Engineer: The site on our target, a sulfurtransferase TusE homolog, mixes hydrophobic strand residues with the glutamates of a neighboring helix, so a binder must cover greasy surface while accommodating charge. Our binder is a nanobody, numbered sequentially rather than by an antibody scheme.

Target: MTMEAVIANRPVEVNEQGYLLDMNQWDKEIARGIALEEGIELTDRHFEVLNYLRKEQESGTALSIRRVGKSGVVDIKEFYALFPEGPLKKASRIAGIPKPASCI

Starting nanobody: QLQLVESGGGLVQAGGSLRLSCTASGRAFSMGWFRQGPGKEREFVARIFWNGVVTYYADSVKGRFTISRDNAKNTLYLQMNSLKSEDTAVYYCAAVEGRAFGPLAPIDSWGKGTRVTVSS

In silico complex, binder last:
């Protein structure tokens, strides 16, 4: 089911869970708007992780917390610090990529 | 639980406009509008978060309806433009008190509804 979200005064298409339907709708302003709903102010460090997730998704790579922790971009401790309480799901939504198949 | 009281419903010709209001007894993390047409299930219309940065709209109303809120008055609005006969429904104000993201979250409180009839 397609819905319209208006984030930072820009219309984007989302599913019923608030994930972007098209990764190309994404930019830094969209990311900041989604992150504010999670109570997160994005820093350059956050964007390094978000961009990693976007590149992995474009490559068709299945994401997991374990794979992110082995990436060399961010370790698991920092991943949880940047995106508290369910970092993969939260970071995926902020990154404008699909909901991950696994929370692990 | 919040108490929610809707107003502004009425009879309007197709192509016309109405503005619905909903006064809440307190603050919610997000608020929204749902509607139930004759013989239909209640469906999502729009949702707005407490800071107003993110709003969601059902595809059927995008570009025609605008949700907004006045946090000082604990009041939610729905501006409905370019109304169609398919918009005929009882419109319900809804509130989510807990942190829940996305357009569809479990609703904690419902209003009693206000009827909108769009004539051809």
């Amino acid at each position: 089911m397609t819905m319209e979200a208006v984030i930072a005064n820009r219309p984007v298409e989302v599913n019923e869970q608030g994930y972007l339907l098209d990764m190309n709708q994404w930019d830094k302003e969209i990311a900041r708007g989604i992150a504010l709903e999670e109570g997160i102010e994005l820093t350059d460090r956050h964007f390094e992780v978000l961009n990693y997730l976007r590149k992995e998704q474009e490559s068709g790579t299945a994401l997991s917390i374990r794979r992110v922790g082995k990436s060399g971009v961010v370790d698991i401790k920092e991943f949880y610090a940047l995106f508290p309480e369910g970092p993969l799901k939260k970071a995926s939504r902020i990154a404008g990529i699909p909901k991950p198949a696994s929370c692990i | 639980q919040l108490q929610l009281v809707e107003s502004g419903g009425g009879l309007v010709q197709a192509g016309g406009s109405l503005r619905l209001s909903c006064t809440a007894s307190g603050r919610a993390f997000s608020m929204g509008w749902f509607r139930q047409g004759p013989g239909k299930e209640r469906e999502f219309v729009a949702r707005i978060f407490w800071n107003g940065v993110v709003t969601y709209y059902a595809d059927s109303v995008k570009g025609r309806f605008t949700i907004s809120r006045d946090n000082a008055k604990n009041t939610l609005y729905l501006q409905m433009n370019s109304l169609k006969s398919e918009d005929t429904a009882v419109y319900y104000c809804a509130a989510v008190e807990g942190r829940a993201f996305g357009p569809l979250a479990p609703i904690d409180s419902w209003g009693k509804g206000t009827r909108v009839t769009v004539s051809s």

Analyst: Every structure and change in binding here is a prediction, not a measurement.

Engineer: Binder Tyr56, on the strand following CDR2, rests against target Ala5 and Val14. With asparagine in place of Tyr56, which binds more strongly, variant or start?

Analyst: The start is predicted to, by far. The variant has no reliable pose, so lost ring packing is only a plausible explanation.

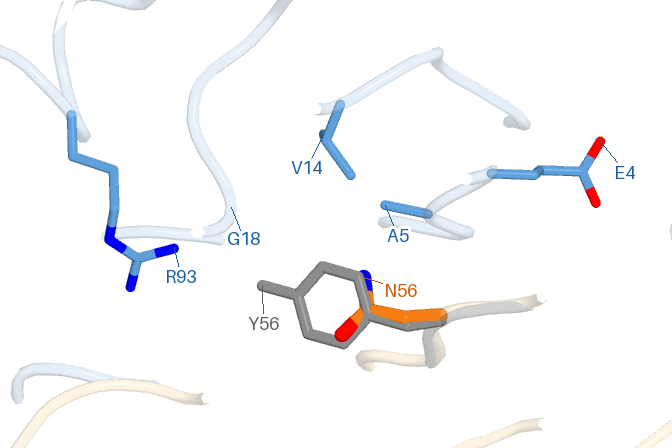
Asparagine (orange) in place of Tyr56 (gray), overlaid on the earlier pose, with target Ala5 and Val14 (blue). Here and below, any dashes link polar atoms that lie close in one sampled model; the description keeps to bonds found in a majority of the models.

Engineer: In CDR2, Val54 touches target Ile7 and Glu37. Does isoleucine in its place enhance affinity?

Analyst: Yes, predicted affinity rises, and the mutation stays. Isoleucine keeps both partners, while binder Val53 gains target Gly33 and Leu36. The extra carbon may settle the loop against the helix.

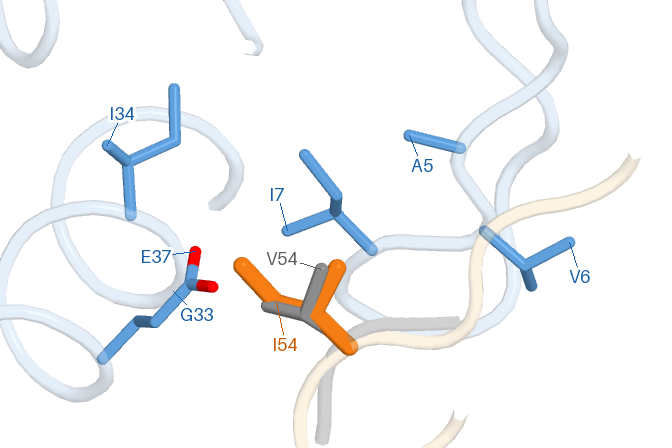
Isoleucine in place of Val54, with target Ile7, Gly33 and Glu37.

Engineer: Binder Phe49 lies against target Glu37. Does lysine in its place raise, lower or preserve binding?

Analyst: It raises predicted binding and carries forward. Lysine keeps the contact and adds a salt bridge, and a flexible chain plausibly suits this spot better than a ring does. Binder Val53, Arg99 and Phe101 also gain contacts with target Glu37, Glu85 and Arg93, respectively.

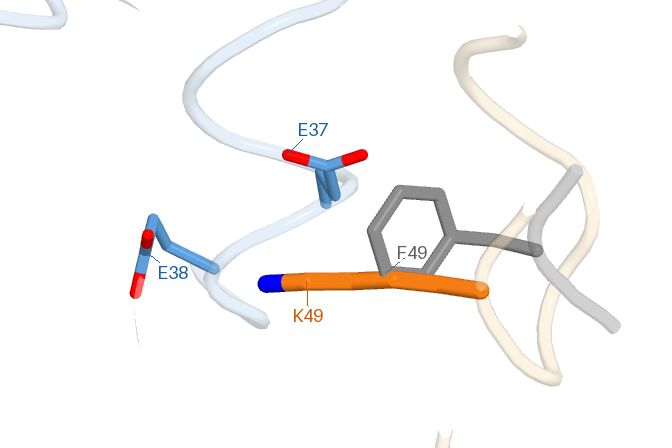
Lysine in place of Phe49, with target Glu37 and Glu38.

Engineer: Tyr56 now also hydrogen-bonds to target Glu37 and Arg93. How does asparagine in its place rank against the best design so far?

Analyst: The tyrosine version is predicted to bind far more strongly. No dependable pose emerges for the variant; asparagine is probably too short to span those partners.

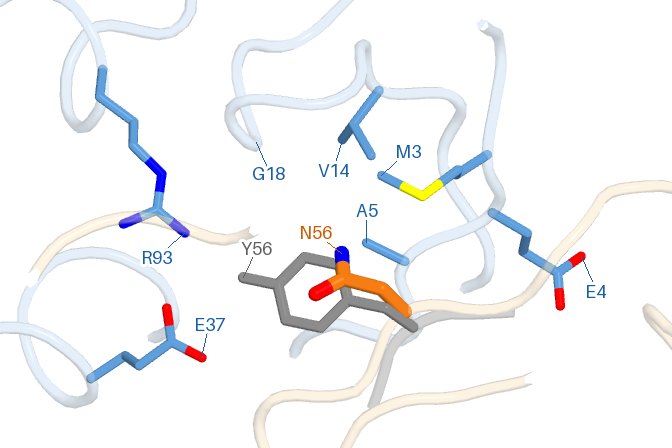
Asparagine in place of Tyr56, overlaid on the earlier pose, with target Glu37 and Arg93.

Engineer: In CDR3, Glu97 has no steady target contact, and Phe101 touches target Glu38 and Arg93. Do leucine in place of Glu97 and proline in place of Phe101 enhance affinity?

Analyst: Yes, as modelled, and both stay. Leu97 makes no lasting contact either, while Pro101 sits against target Glu37 and Glu38. Binder Arg99 loses its salt bridge but bonds to target Leu36's backbone, and the binder's Gly102 backbone bonds to Glu37. Tyr56 loses its Arg93 bond. Proline may stiffen the loop usefully, but neither mutation can be credited alone.

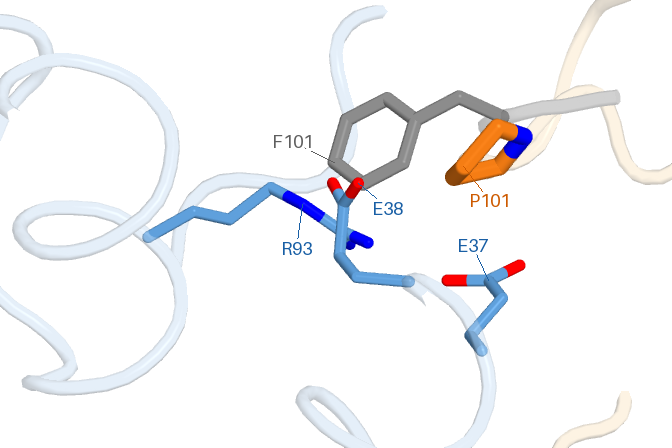
Proline in place of Phe101, the old binder overlaid on the new pose, with target Glu37 and Glu38.

Engineer: Lys49 and Tyr56 both bond to target Glu37. What do arginine in place of Lys49 and asparagine in place of Tyr56 do to binding?

Analyst: They lower predicted binding sharply, leaving the pose uncertain. Asparagine alone does likewise, so this says little about arginine.

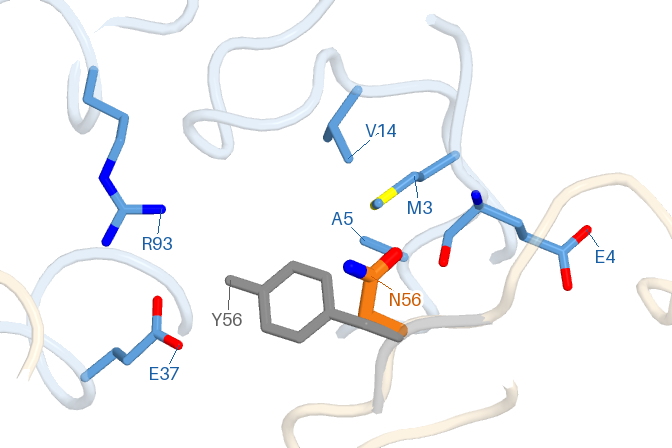
Asparagine in place of Tyr56, overlaid on the earlier pose, with target Ala5, Val14 and Glu37.

Engineer: Tyr56 touches target Ala5, Val14 and Glu37. Which is stronger, threonine in its place or the best design so far?

Analyst: The best design so far, by a wide computed margin. The variant cannot be placed reliably. Threonine has a hydroxyl, but presumably lacks the reach to offer it to Glu37.

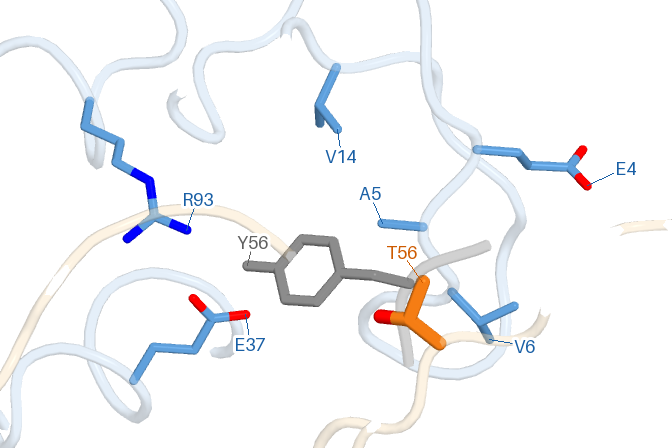
Threonine in place of Tyr56, with target Ala5, Val14 and Glu37.

Engineer: Does phenylalanine in place of Tyr56, facing those same residues, enhance affinity?

Analyst: No, predicted affinity is greatly diminished, with no trustworthy pose. Only the hydroxyl is removed, which suggests that this spot needs a hydrogen-bonding tip as well as a ring.

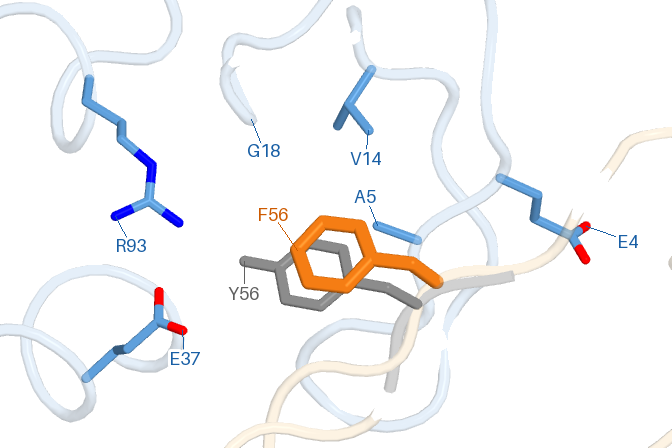
Phenylalanine in place of Tyr56, with target Val14, Glu37 and Arg93.

Engineer: Binder Arg99 contacts target Leu36, Glu38 and Gly39, and binder Gly102 bonds to target Glu37. How do glutamine in place of Arg99 and tyrosine in place of Gly102 affect binding?

Analyst: They roughly preserve predicted binding, and neither is kept. Gln99 has no steady partner, and the Lys49 salt bridge and Pro101 contacts disappear. Tyr102, however, touches target Gln17 and hydrogen-bonds to target Lys99, so gains may offset losses.

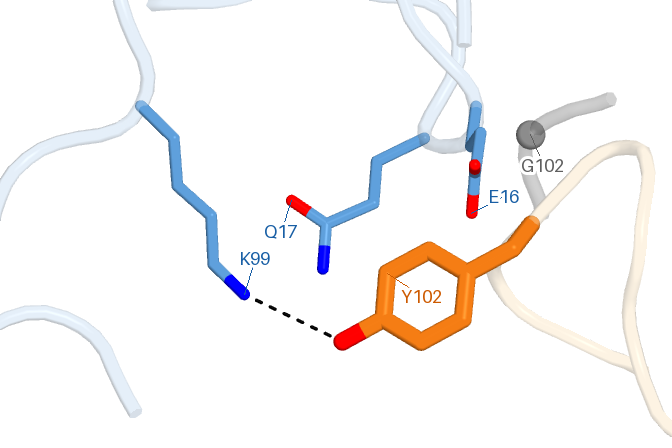
Tyrosine in place of Gly102, the old binder overlaid on the new pose, with target Gln17 and Lys99.

Engineer: Ile54 touches target Ile7, Gly33 and Glu37, while binder Thr55 pairs backbones with target Val6. How does a design with arginine in place of Ile54 and tyrosine in place of Thr55 rank?

Analyst: Far below the best design so far in predicted binding, with its pose unresolved. A long, charged side chain may fit poorly beside Ile7, though either mutation could be responsible.

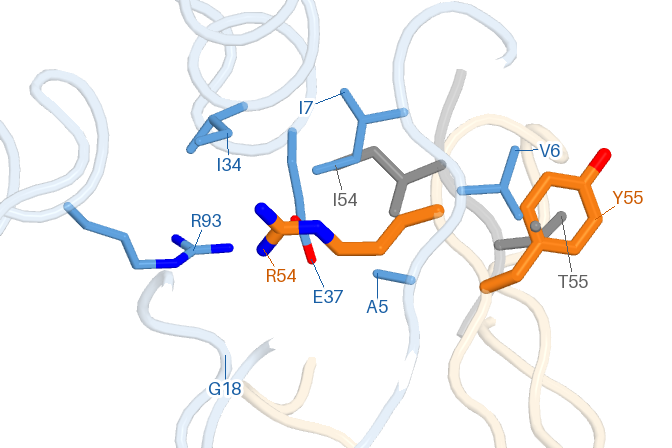
Arginine and tyrosine in place of Ile54 and Thr55, with target Val6, Ile7 and Glu37.

Engineer: Lys49 forms its salt bridge with target Glu37, and Val53 touches target Gly33 and Leu36. Do leucine in place of Lys49 and aspartate in place of Val53 enhance affinity?

Analyst: Yes, computed affinity improves, and both carry forward. Leu49 still meets Glu37, Asp53 only grazes the target, and binder Arg99 gains a bond to Glu37's backbone. The salt bridge seems dispensable, but the contacts don't clearly explain the gain.

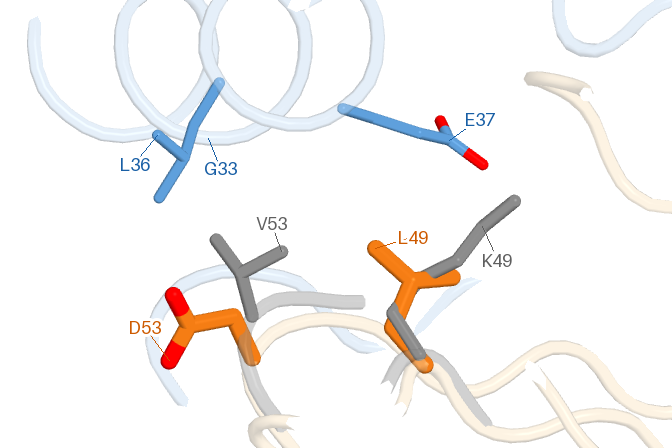
Leucine and aspartate in place of Lys49 and Val53, with target Gly33, Leu36 and Glu37.

Engineer: Tyr56 and the backbone of Gly102 each hydrogen-bond to target Glu37. Do tryptophan in place of Tyr56 and asparagine in place of Gly102 raise, lower or preserve binding?

Analyst: They lower expected binding steeply, and the complex has no credible arrangement. Tryptophan's larger ring may misplace its hydrogen-bond donor, although asparagine could also disturb CDR3.

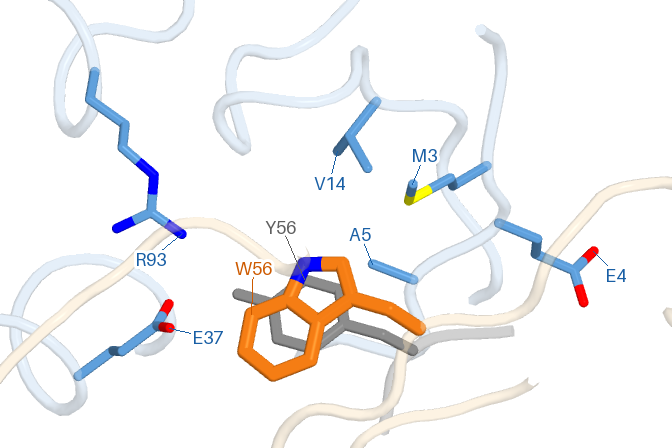
Tryptophan in place of Tyr56, with target Ala5, Val14 and Glu37.

Engineer: Thr55 hydrogen-bonds to target Val6. With valine in its place, which binds more strongly, the variant or the best design so far?

Analyst: Neither; the predictions look equivalent, so threonine stays. The bond survives, and Ile54 gains target Gly33. A bond between backbones probably cares little which of these similarly shaped side chains is present.

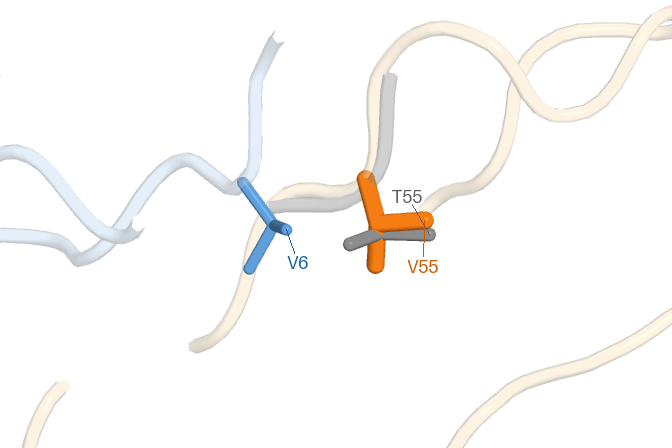
Valine in place of Thr55, with target Val6.

Engineer: Tyr56 still lies across target Ala5 and Val14 and bonds to Glu37. Does glutamate in its place enhance affinity?

Analyst: No, modelled affinity is much diminished, and the pose is in doubt. Glutamate would put a charge against hydrophobic residues and probably repel Glu37.

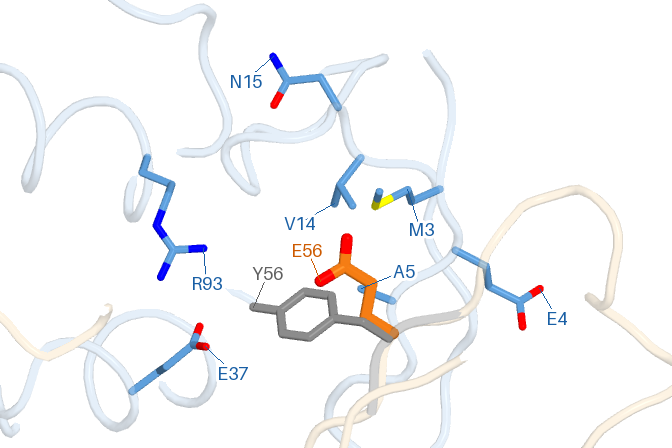
Glutamate in place of Tyr56, overlaid on the earlier pose, with target Ala5, Val14 and Glu37.

Engineer: Pro101 rests against target Glu37 and Glu38. What does arginine in its place do to binding?

Analyst: It lowers predicted binding. Arginine forms a salt bridge with Glu38 but leaves Glu37, and binder Pro103 loses target Gly18. The loop's shape may matter more than the added charge pair.

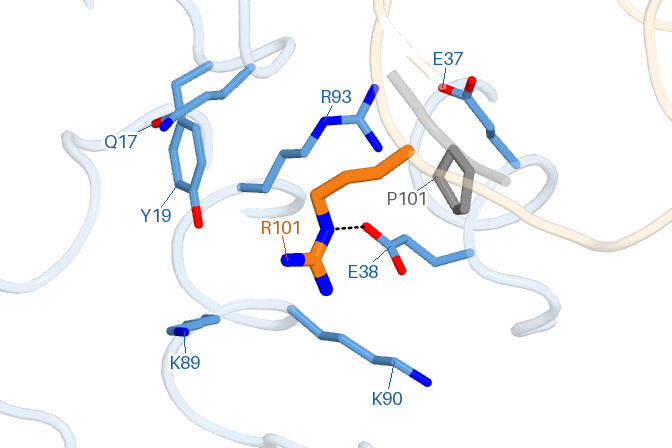
Arginine in place of Pro101, with target Glu37 and Glu38.

Engineer: Binder Pro103 nestles against target Met3, Glu16, Gln17 and Gly18. How does arginine in its place rank?

Analyst: The best design so far is predicted to be far stronger. Arginine gains a salt bridge and a backbone bond with Glu16, yet gives up Gln17 and Gly18. Binder Pro101 and Leu104 also lose target Glu38 and Met3, respectively, suggesting that the whole loop fits less snugly.

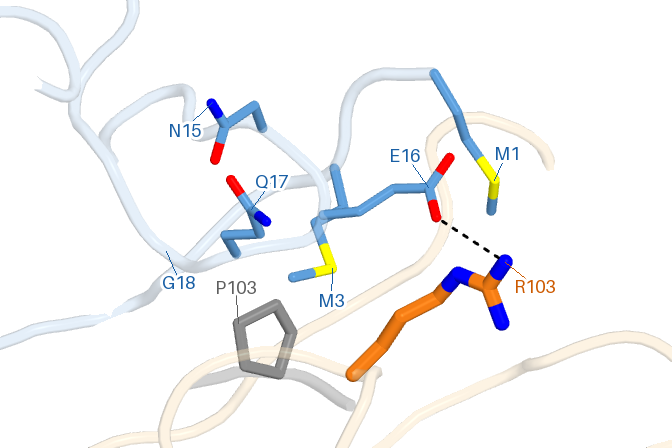
Arginine in place of Pro103, with target Met3, Glu16, Gln17 and Gly18.

Engineer: Asp53 only brushes target Val6, Ile7, Ala8 and Leu36, while Pro101 meets the two helix glutamates. Do leucine in place of Asp53 and phenylalanine in place of Pro101 enhance affinity?

Analyst: No, computed affinity falls sharply. Leu53 contacts target Leu36 and Glu37, and Phe101 keeps both glutamates and adds target Arg93. Those contacts don't explain the drop, and neither mutation can be singled out.

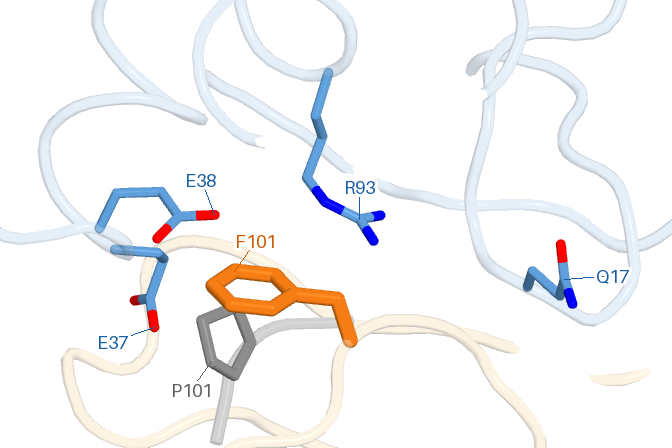
Phenylalanine in place of Pro101, with target Glu37, Glu38 and Arg93.

Engineer: Tyr56 holds target Ala5, Val14 and Glu37, and binder Arg99 bonds to the backbones of target Leu36 and Glu37. How do lysine in place of Tyr56 and tyrosine in place of Arg99 affect binding?

Analyst: They lower predicted binding greatly, with no convincing pose. Losing Tyr56 is probably enough, judging by its single replacements, so the effect at position 99 remains unknown.

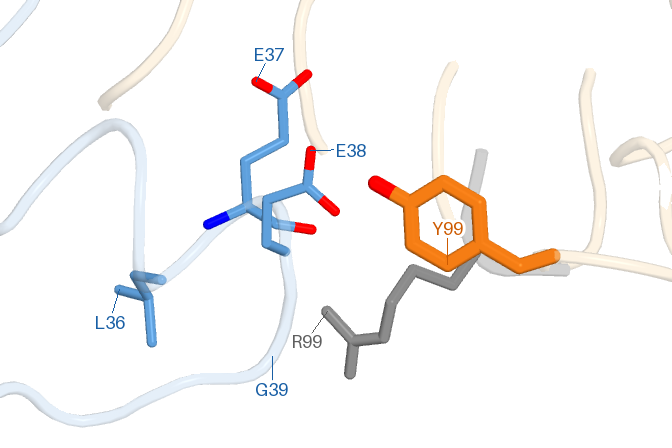
Tyrosine in place of Arg99, overlaid on the earlier pose, with target Leu36, Glu37, Glu38 and Gly39.

Engineer: Which design is best overall?

Analyst: The one carrying Leu49, Asp53, Ile54, Leu97 and Pro101. It is predicted to bind far more strongly than the start, with a confidently modelled interface.

Final nanobody: QLQLVESGGGLVQAGGSLRLSCTASGRAFSMGWFRQGPGKEREFVARILWNGDITYYADSVKGRFTISRDNAKNTLYLQMNSLKSEDTAVYYCAAVLGRAPGPLAPIDSWGKGTRVTVSS

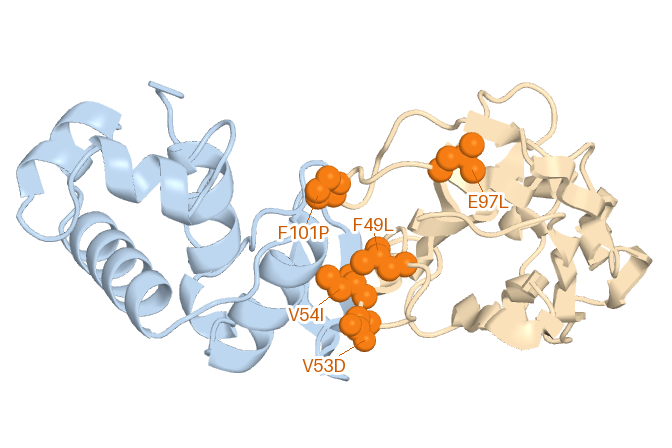
The final complex, with the target pale blue, the binder pale orange and side chains that differ from the start as orange spheres.

Engineer: What does this target want from a binder?

Analyst: Above all, the predictions favor tyrosine at binder position 56, its ring over target Ala5 and Val14 and its hydroxyl reaching Glu37. On either side, binder Thr55 and Tyr57 pair backbones with the target's strand, with valine tolerated at 55. Isoleucine is preferred to valine at 54, and position 49 does well with a nonaromatic chain against Glu37, charged or not.

In CDR3, they favor compact prolines at 101 and 103, with Arg99 and Gly102 hydrogen-bonding to the end of the target's helix and Leu104 covering target Met3. They argue against replacing Tyr56, enlarging 54 and 55 together, or trading either proline for arginine: even on this acidic surface, a new salt bridge does not appear to repay a loss of fit.